User: Which surface of the bacterial REDY-like protein HapK does this nanobody cover?

Target: MPKFKMLVLSNAVDARDEEFNRWYDEVHLRDVFRVPGVTGAERYRMRSGKGWKYLAIYELECDDPAAVERELMARAGTDAMQMTDAFDMQSFYMGSAELITPFRAA

Starting nanobody: QVQLQESGGGLVQAGGSLRLSCAASGSDFYLNVSGWYRQAPGKEREFVAAILVARFTSYADSVKGRFTISRDNAKNTVYLQMNSLKPEDTAVYYCAVREATDPLQLYWGQGTQVTVSS

This is the structural model for those sequences.
Amino acid sequence: MPKFKMLVLSNAVDARDEEFNRWYDEVHLRDVFRVPGVTGAERYRMRSGKGWKYLAIYELECDDPAAVERELMARAGTDAMQMTDAFDMQSFYMGSAELITPFRAA
Amino acid sequence: QVQLQESGGGLVQAGGSLRLSCAASGSDFYLNVSGWYRQAPGKEREFVAAILVARFTSYADSVKGRFTISRDNAKNTVYLQMNSLKPEDTAVYYCAVREATDPLQLYWGQGTQVTVSS
């Protein structure tokens, strides 16, 4: 199976970060993991820059990351993937990337 | 290039209903956040409603319970059903689309006038 990363940059609505992070960690990651092809997840708080406060990086093992993205988007807001209104729908970014060059310290 | 065409505006009496449509072309619709904004004369453009593909919707407080956003992916069209209309809903209504893969680019339609008379 080819390997990809799926990146989601996001914000909480109007200082509702505690509600957003609780939902993300306790509910959302589990629902994303049920999407076929998702094999790992890490969440980060951005330490610099403007635009987004949070980053999720998902490990994908699939033939087509666009199919994983479409399935995730089709589930969002349904019983399979309940969403919080603390998630800022207007600002989030989603994209996938293929590994080009593996590089590790000796 | 995304192009948006609104329709369905008009004159209606208070308490009446209208349904706005926004046909989109030139974009992969399944990753889009679609929405409606409105602008009354002398006021700033304000958010009305947005929808993500499945059933994830968001509404301005002033329209909750009266307006419903929906989309028909086969027709690449977004709708705004406006019920229980009030004179303060009078505005030009704009369709807007943002691709989730390009959060910095917001595309706008030309606008459609909604006028609610007393």

Reply: It covers a helix carrying Arg70 and Met73, a loop stretch with Met83, Phe87, Met89, Gln90 and Phe92, and a strand with Tyr93 and Met94. Numbering is sequential along each chain, not by an antibody scheme. All structures and outcomes here are computed predictions, plausible but untested.

User: What do F56K in CDR2 and R98F in CDR3 do?

Reply: Predicted binding is much weaker. Binder Phe56 lies against target Met83, Phe87 and Met89, while Arg98 hydrogen-bonds to the backbone of target Met89, Gln90 and Phe92. The variant has no reliable pose, perhaps because lysine brings charge to a greasy patch and phenylalanine cannot donate those bonds.

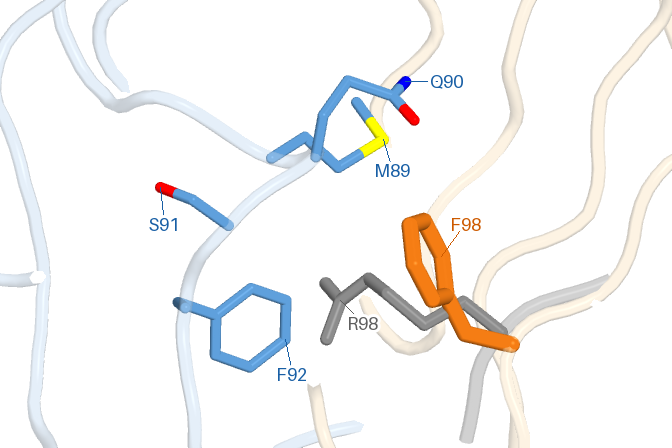
R98F laid onto the earlier pose by target Met89, Gln90 and Phe92, with the old side chain gray, the new orange and the target's residues blue. In every panel, a dashed line is a polar contact in that particular model; the text follows the consensus of the predictions, so the two can differ.

User: And A50V in CDR2 with R98T?

Reply: This scores far below the incumbent, still the starting design, and its placement is uncertain. Binder Ala50 only grazes target Met89 and Gln90. Valine adds bulk there, and threonine is probably too short to replace arginine's bonds.

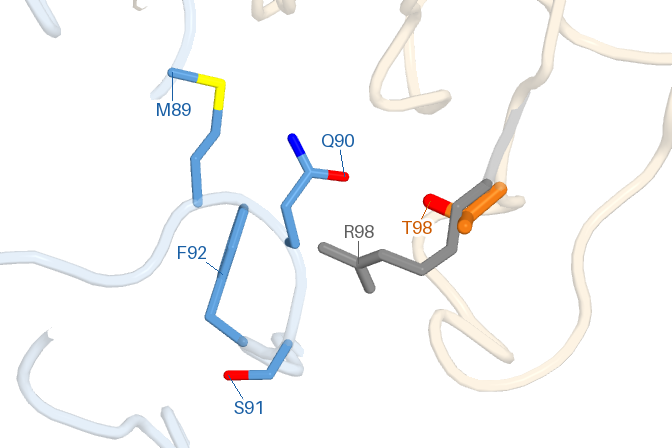
R98T laid onto the earlier pose near target Met89, Gln90 and Phe92.

User: What about L31E in CDR1 with I51V in CDR2?

Reply: They are predicted to impair binding. Binder Leu31 brushes target Glu69 and Met73, and glutamate puts a like charge near Glu69. Position 51 skims target Met89 either way.

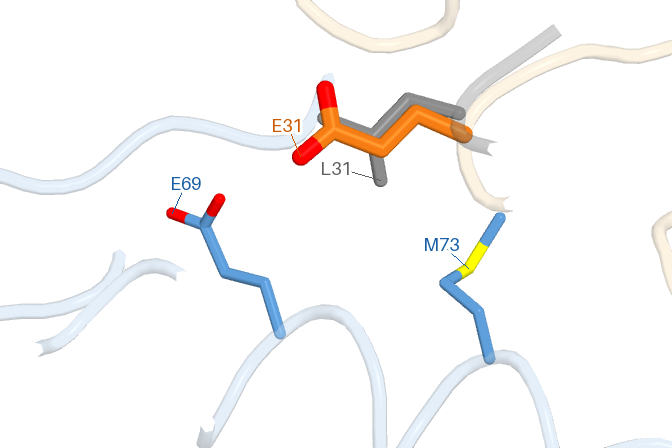
L31E beside target Glu69 and Met73.

User: Suppose L31E comes with T57I in CDR2?

Reply: Predicted binding is again weaker. Binder Glu31 now grazes target Arg70, position 57 stays marginal to target Met89, and binder Lys64 gains a salt bridge with target Asp85. These contacts do not explain the loss, though both rounds share L31E.

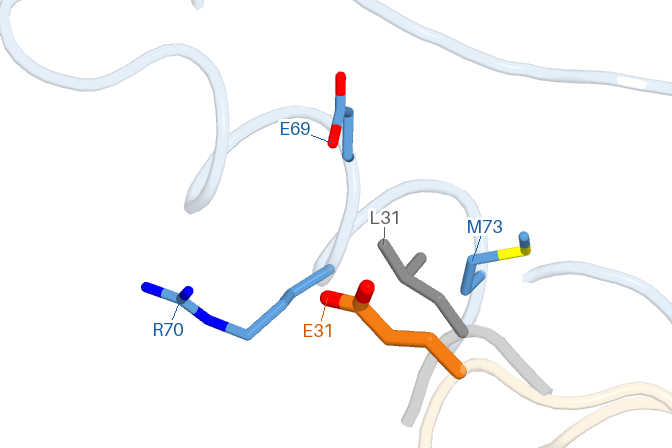
L31E with target Glu69, Arg70 and Met73.

User: How do Y30D in CDR1 and A100V in CDR3 fare?

Reply: The pair is predicted to bind more tightly and becomes the incumbent. Binder Tyr30 rests on target Arg70, whereas aspartate forms a salt bridge with it. Val100 keeps alanine's contact with target Phe92 and backbone bond to Met94, adding hydrophobic packing on Met73 and Met94. Either replacement could outweigh binder Val33's lost contact with Phe92.

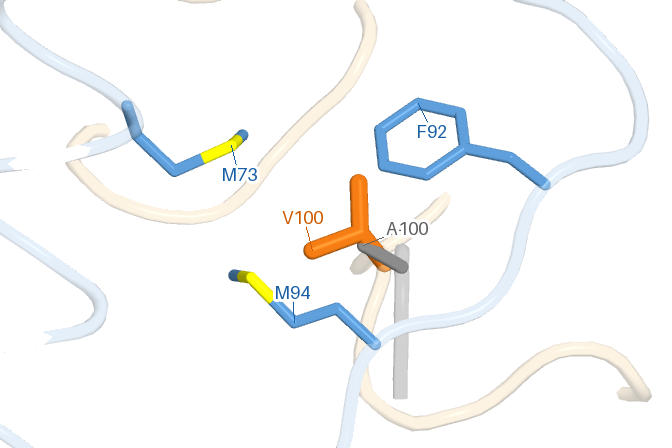
A100V among target Met73, Phe92 and Met94.

User: What follows from F56M with T101S in CDR3?

Reply: Predicted binding is stronger, so both are carried forward. Binder Met56 keeps target Met83 and Met89, trading Thr84 and Phe87 for Ala76. Ser101, like threonine, hardly meets the target. Binder Val33 loses its packing on Met89, and Val100 on Met73, so the gain has no evident structural cause.

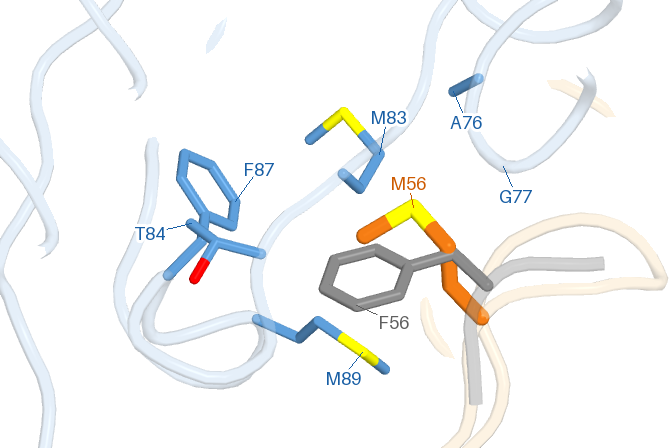
F56M near target Ala76, Met83, Phe87 and Met89.

User: And N32L in CDR1 with S101D?

Reply: They score far below the incumbent, with no dependable pose. Binder Asn32 has no lasting target contact and Ser101 only skims target Tyr93 and Met94, leaving the cause unclear.

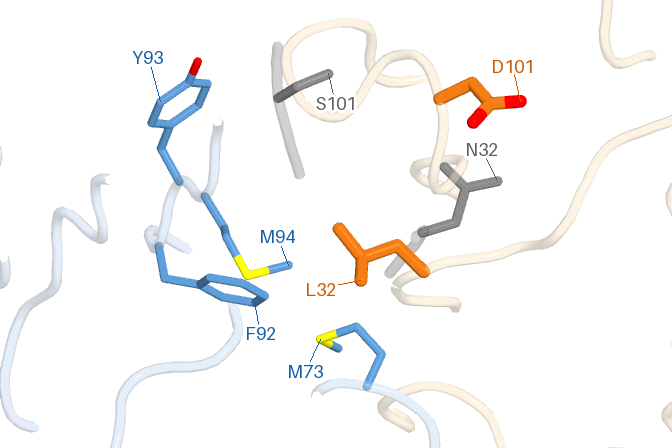
N32L and S101D near target Phe92, Tyr93 and Met94.

User: What about R55I and T57I, both in CDR2?

Reply: The pair is computed to be very unfavorable. Binder position 55 still lies on target Gly77 and Thr78, and 57 still brushes Met89. Nothing in these contacts accounts for the drop.

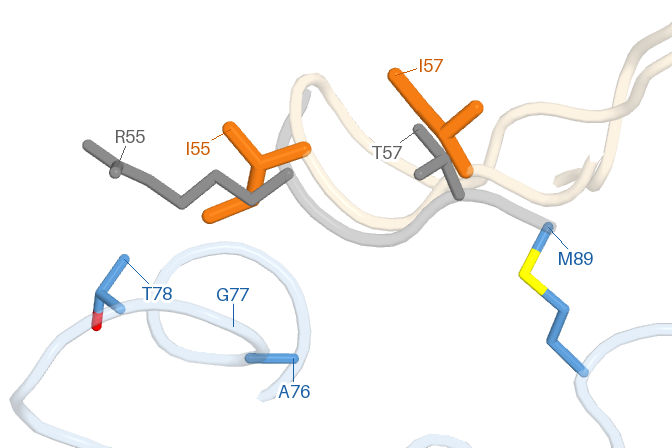
R55I and T57I with target Gly77, Thr78 and Met89.

User: How about L52D in CDR2 with V100P?

Reply: Predicted binding is far weaker, and the pose is unresolved. Aspartate would put charge where binder Leu52 meets target Met73 and Phe92. Proline lacks a backbone NH, which may cost position 100 its bond to target Met94.

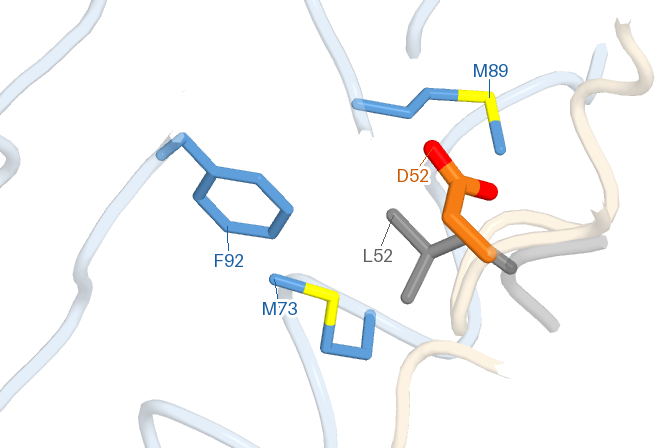
L52D laid onto the earlier pose by target Met73, Met89 and Phe92.

User: What do V53D in CDR2 and S101G do?

Reply: They are predicted to impair binding severely. Binder Val53 sits against target Met73, a poor partner for a charge, and Asp53 makes no lasting contact. Binder Met56 also loses target Ala76. Gly101 remains peripheral but might loosen CDR3.

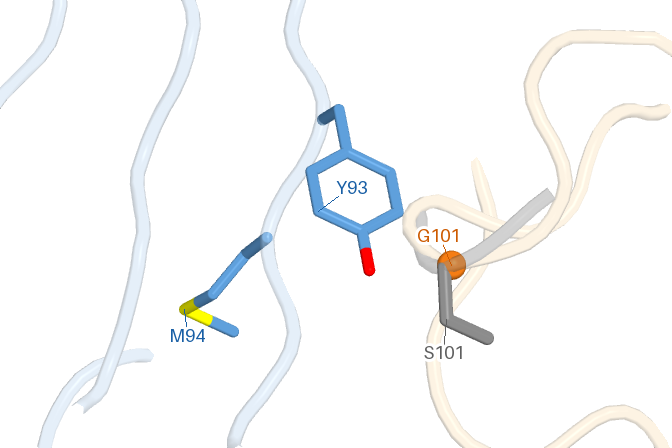
S101G beside target Tyr93 and Met94.

User: And V33F in CDR1 with A50L?

Reply: This scores far below the incumbent. Both binder positions go from glancing contact to packing, Phe33 on target Phe92 and Leu50 on Met89 and Gln90. However, binder Tyr37 loses its hydrogen bond to Gln90, and Arg98 its bonds to Met89 and Gln90. The added bulk seems to displace polar contacts.

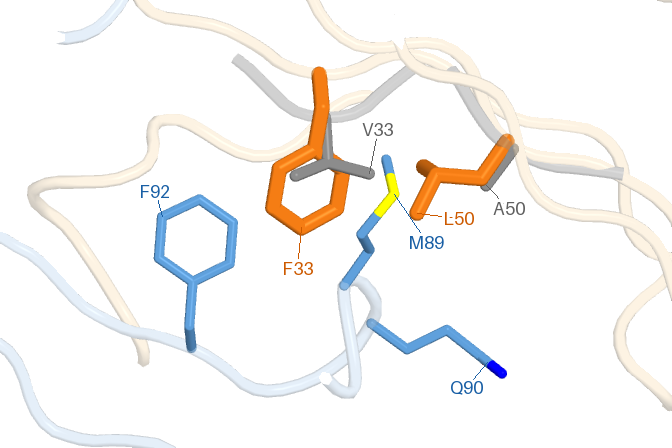
V33F and A50L against target Met89, Gln90 and Phe92.

User: What happens with D28L in CDR1 and R98G?

Reply: Much weaker binding is predicted, with no trustworthy pose. Leucine cannot keep binder Asp28's salt bridge to target Arg70, and glycine has no side chain to reach the backbone that Arg98 holds.

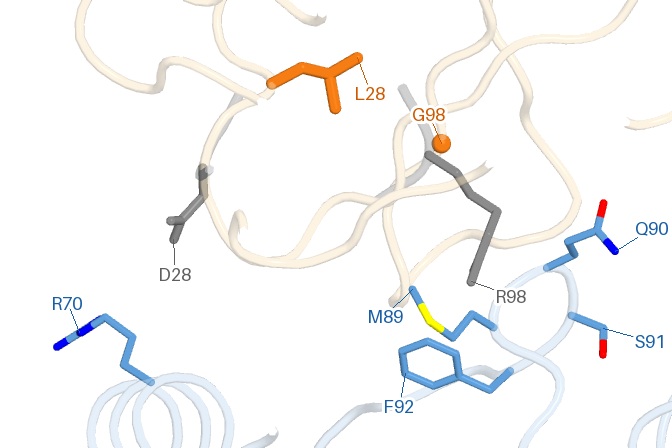
R98G and D28L with target Arg70, Met89, Gln90 and Phe92.

User: What of L31M with L52R?

Reply: These are computed to be strongly unfavorable, and placement is uncertain. In the incumbent, binder Leu31 lies on target Glu69 and Met73, and Leu52 on Met73 and Phe92. Methionine stays hydrophobic, so arginine's charge is the likelier problem.

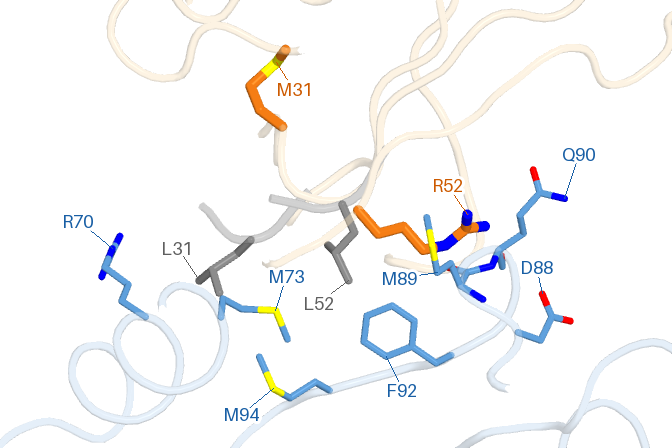
L52R and L31M laid onto the earlier pose near target Arg70, Met73 and Phe92.

User: And M56S with P103Y in CDR3?

Reply: The variant is predicted to bind far more weakly and has no settled pose. Serine probably cannot cover target Ala76, Met83 and Met89 as binder Met56 does. Tyrosine replaces the compact, rigid proline that rests on target Trp52 and Tyr93.

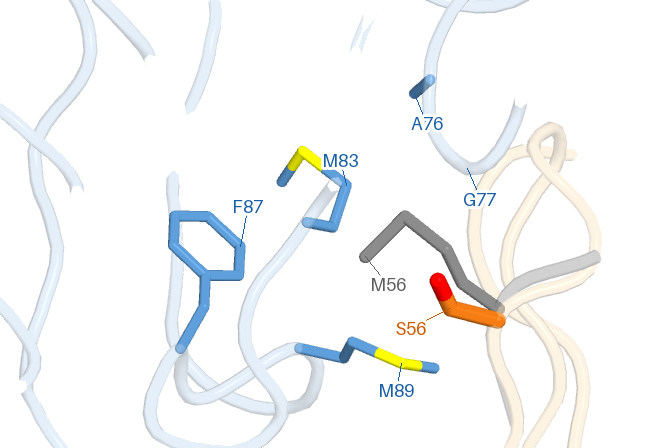
M56S laid onto the earlier pose by target Ala76, Met83 and Met89.

User: How do A50D and L52W compare?

Reply: They score below the incumbent. The binder's new tryptophan extends beyond target Met73 and Phe92 to Ala76, Met83, Phe87 and Met89. Binder Asp50 presses against Met89, where burying a charge may cancel any benefit.

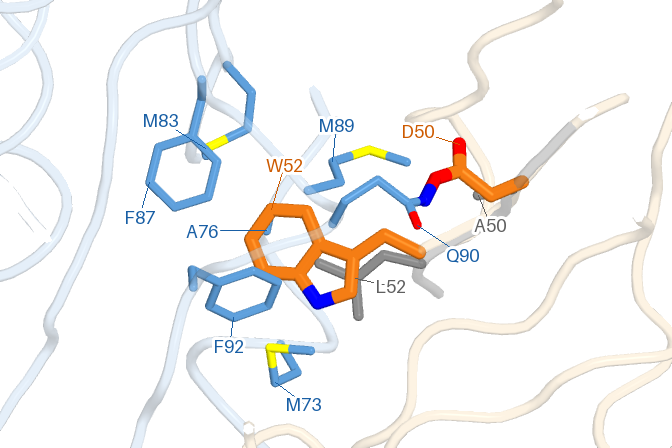
L52W and A50D among target Met73, Phe87, Met89 and Phe92.

User: What about A50I with P103W?

Reply: Predicted binding is weaker. Binder Ile50 packs against target Met89 and Gln90, but Arg98 loses its bond to Met89, echoing the round with A50L and suggesting crowding. Binder Trp103 keeps target Tyr93 but loses target Trp52.

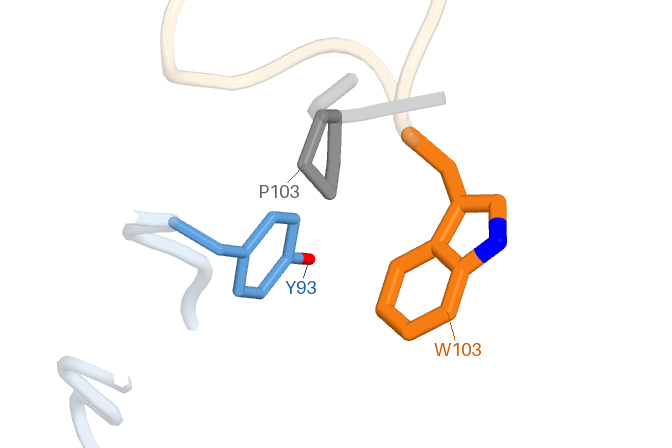
P103W by target Tyr93, with the old binder laid onto the new pose.

User: And V53G with M56F?

Reply: These are predicted to improve binding, giving a new incumbent. Binder Gly53 retains only a light touch on target Met73. Restored Phe56 gives up target Ala76 but regains Thr84 and Phe87 alongside Met83 and Met89, and binder Ser58 now meets Met89. Glycine's flexibility might help seat the ring, though neither replacement is isolated.

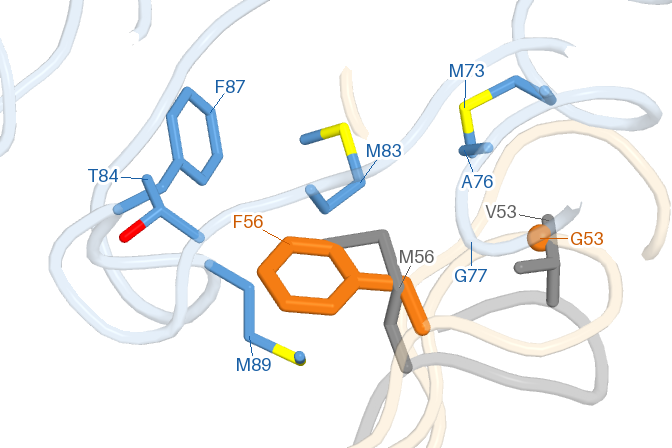
M56F and V53G with target Met73, Met83, Thr84, Phe87 and Met89.

User: What do T57D and V100A do?

Reply: They score below the incumbent. Binder Ala100 keeps target Phe92 and the backbone bond to Met94 but loses valine's packing on Met94, a plausible cost. Asp57, like threonine, only grazes target Met89.

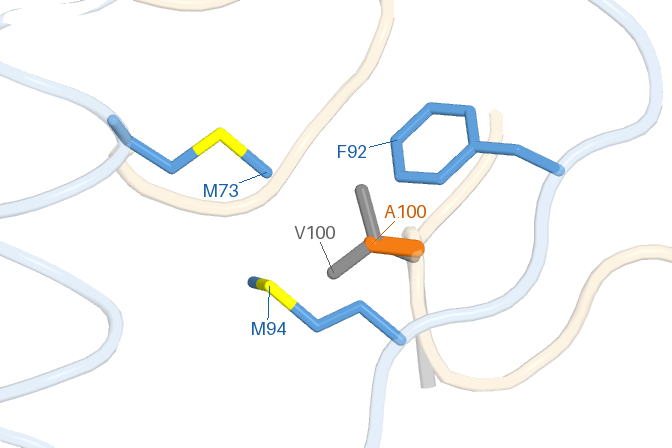
V100A near target Met73, Phe92 and Met94.

User: How about L52K with S58G in CDR2?

Reply: Predicted binding is much weaker. Binder Lys52 forms a salt bridge with target Glu69 and keeps Met73 and Phe92, but trades Met89 for Met94. Gly58 also loosens its hold on Met89. Contacts gained by binder Phe47 and Ala50 apparently cannot offset this and a charge amid hydrophobic residues.

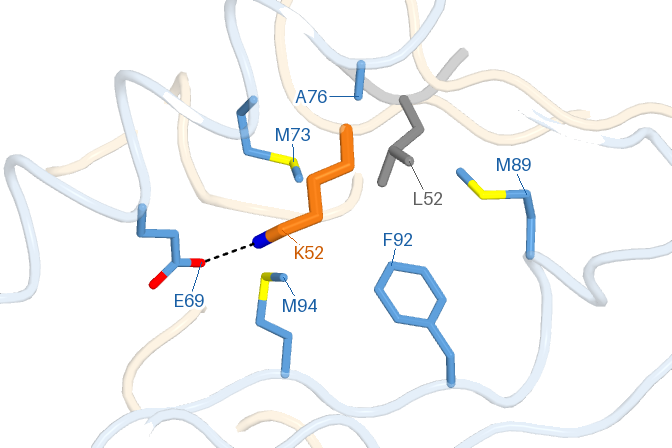
L52K among target Glu69, Met73, Met89, Phe92 and Met94.

User: Which design is best overall?

Reply: The incumbent, carrying Y30D, V53G, A100V and T101S, with Phe56 restored. It scores far above the start, and its interface is modelled with confidence.

Final nanobody: QVQLQESGGGLVQAGGSLRLSCAASGSDFDLNVSGWYRQAPGKEREFVAAILGARFTSYADSVKGRFTISRDNAKNTVYLQMNSLKPEDTAVYYCAVREVSDPLQLYWGQGTQVTVSS

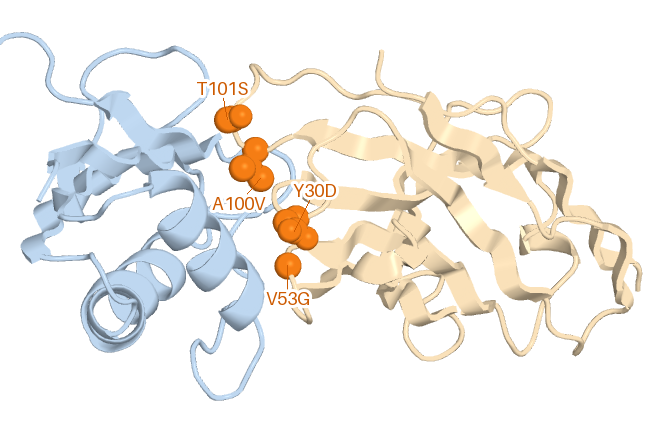
The final complex, target pale blue and binder pale orange, with side chains that differ from the start as orange spheres.

User: So what does this target want from a binder?

Reply: The predictions favor hydrophobic cover for target Met73, Met83, Phe87, Met89, Phe92 and Met94, supplied by binder Val33, Leu52, Phe or Met at 56, and Val100. Around that core, they favor Arg98 bonding to the target's loop backbone, backbone bonds from binder 54, 55 and 100, and aspartates at 28 and 30 facing target Arg70.

They disfavor replacing binder Arg98, enlarging Ala50, placing charge at 52, making 56 small or charged, and putting glutamate at 31. Since replacements come in pairs, each preference is an inference. Extra packing or a new salt bridge does not by itself ensure stronger predicted binding.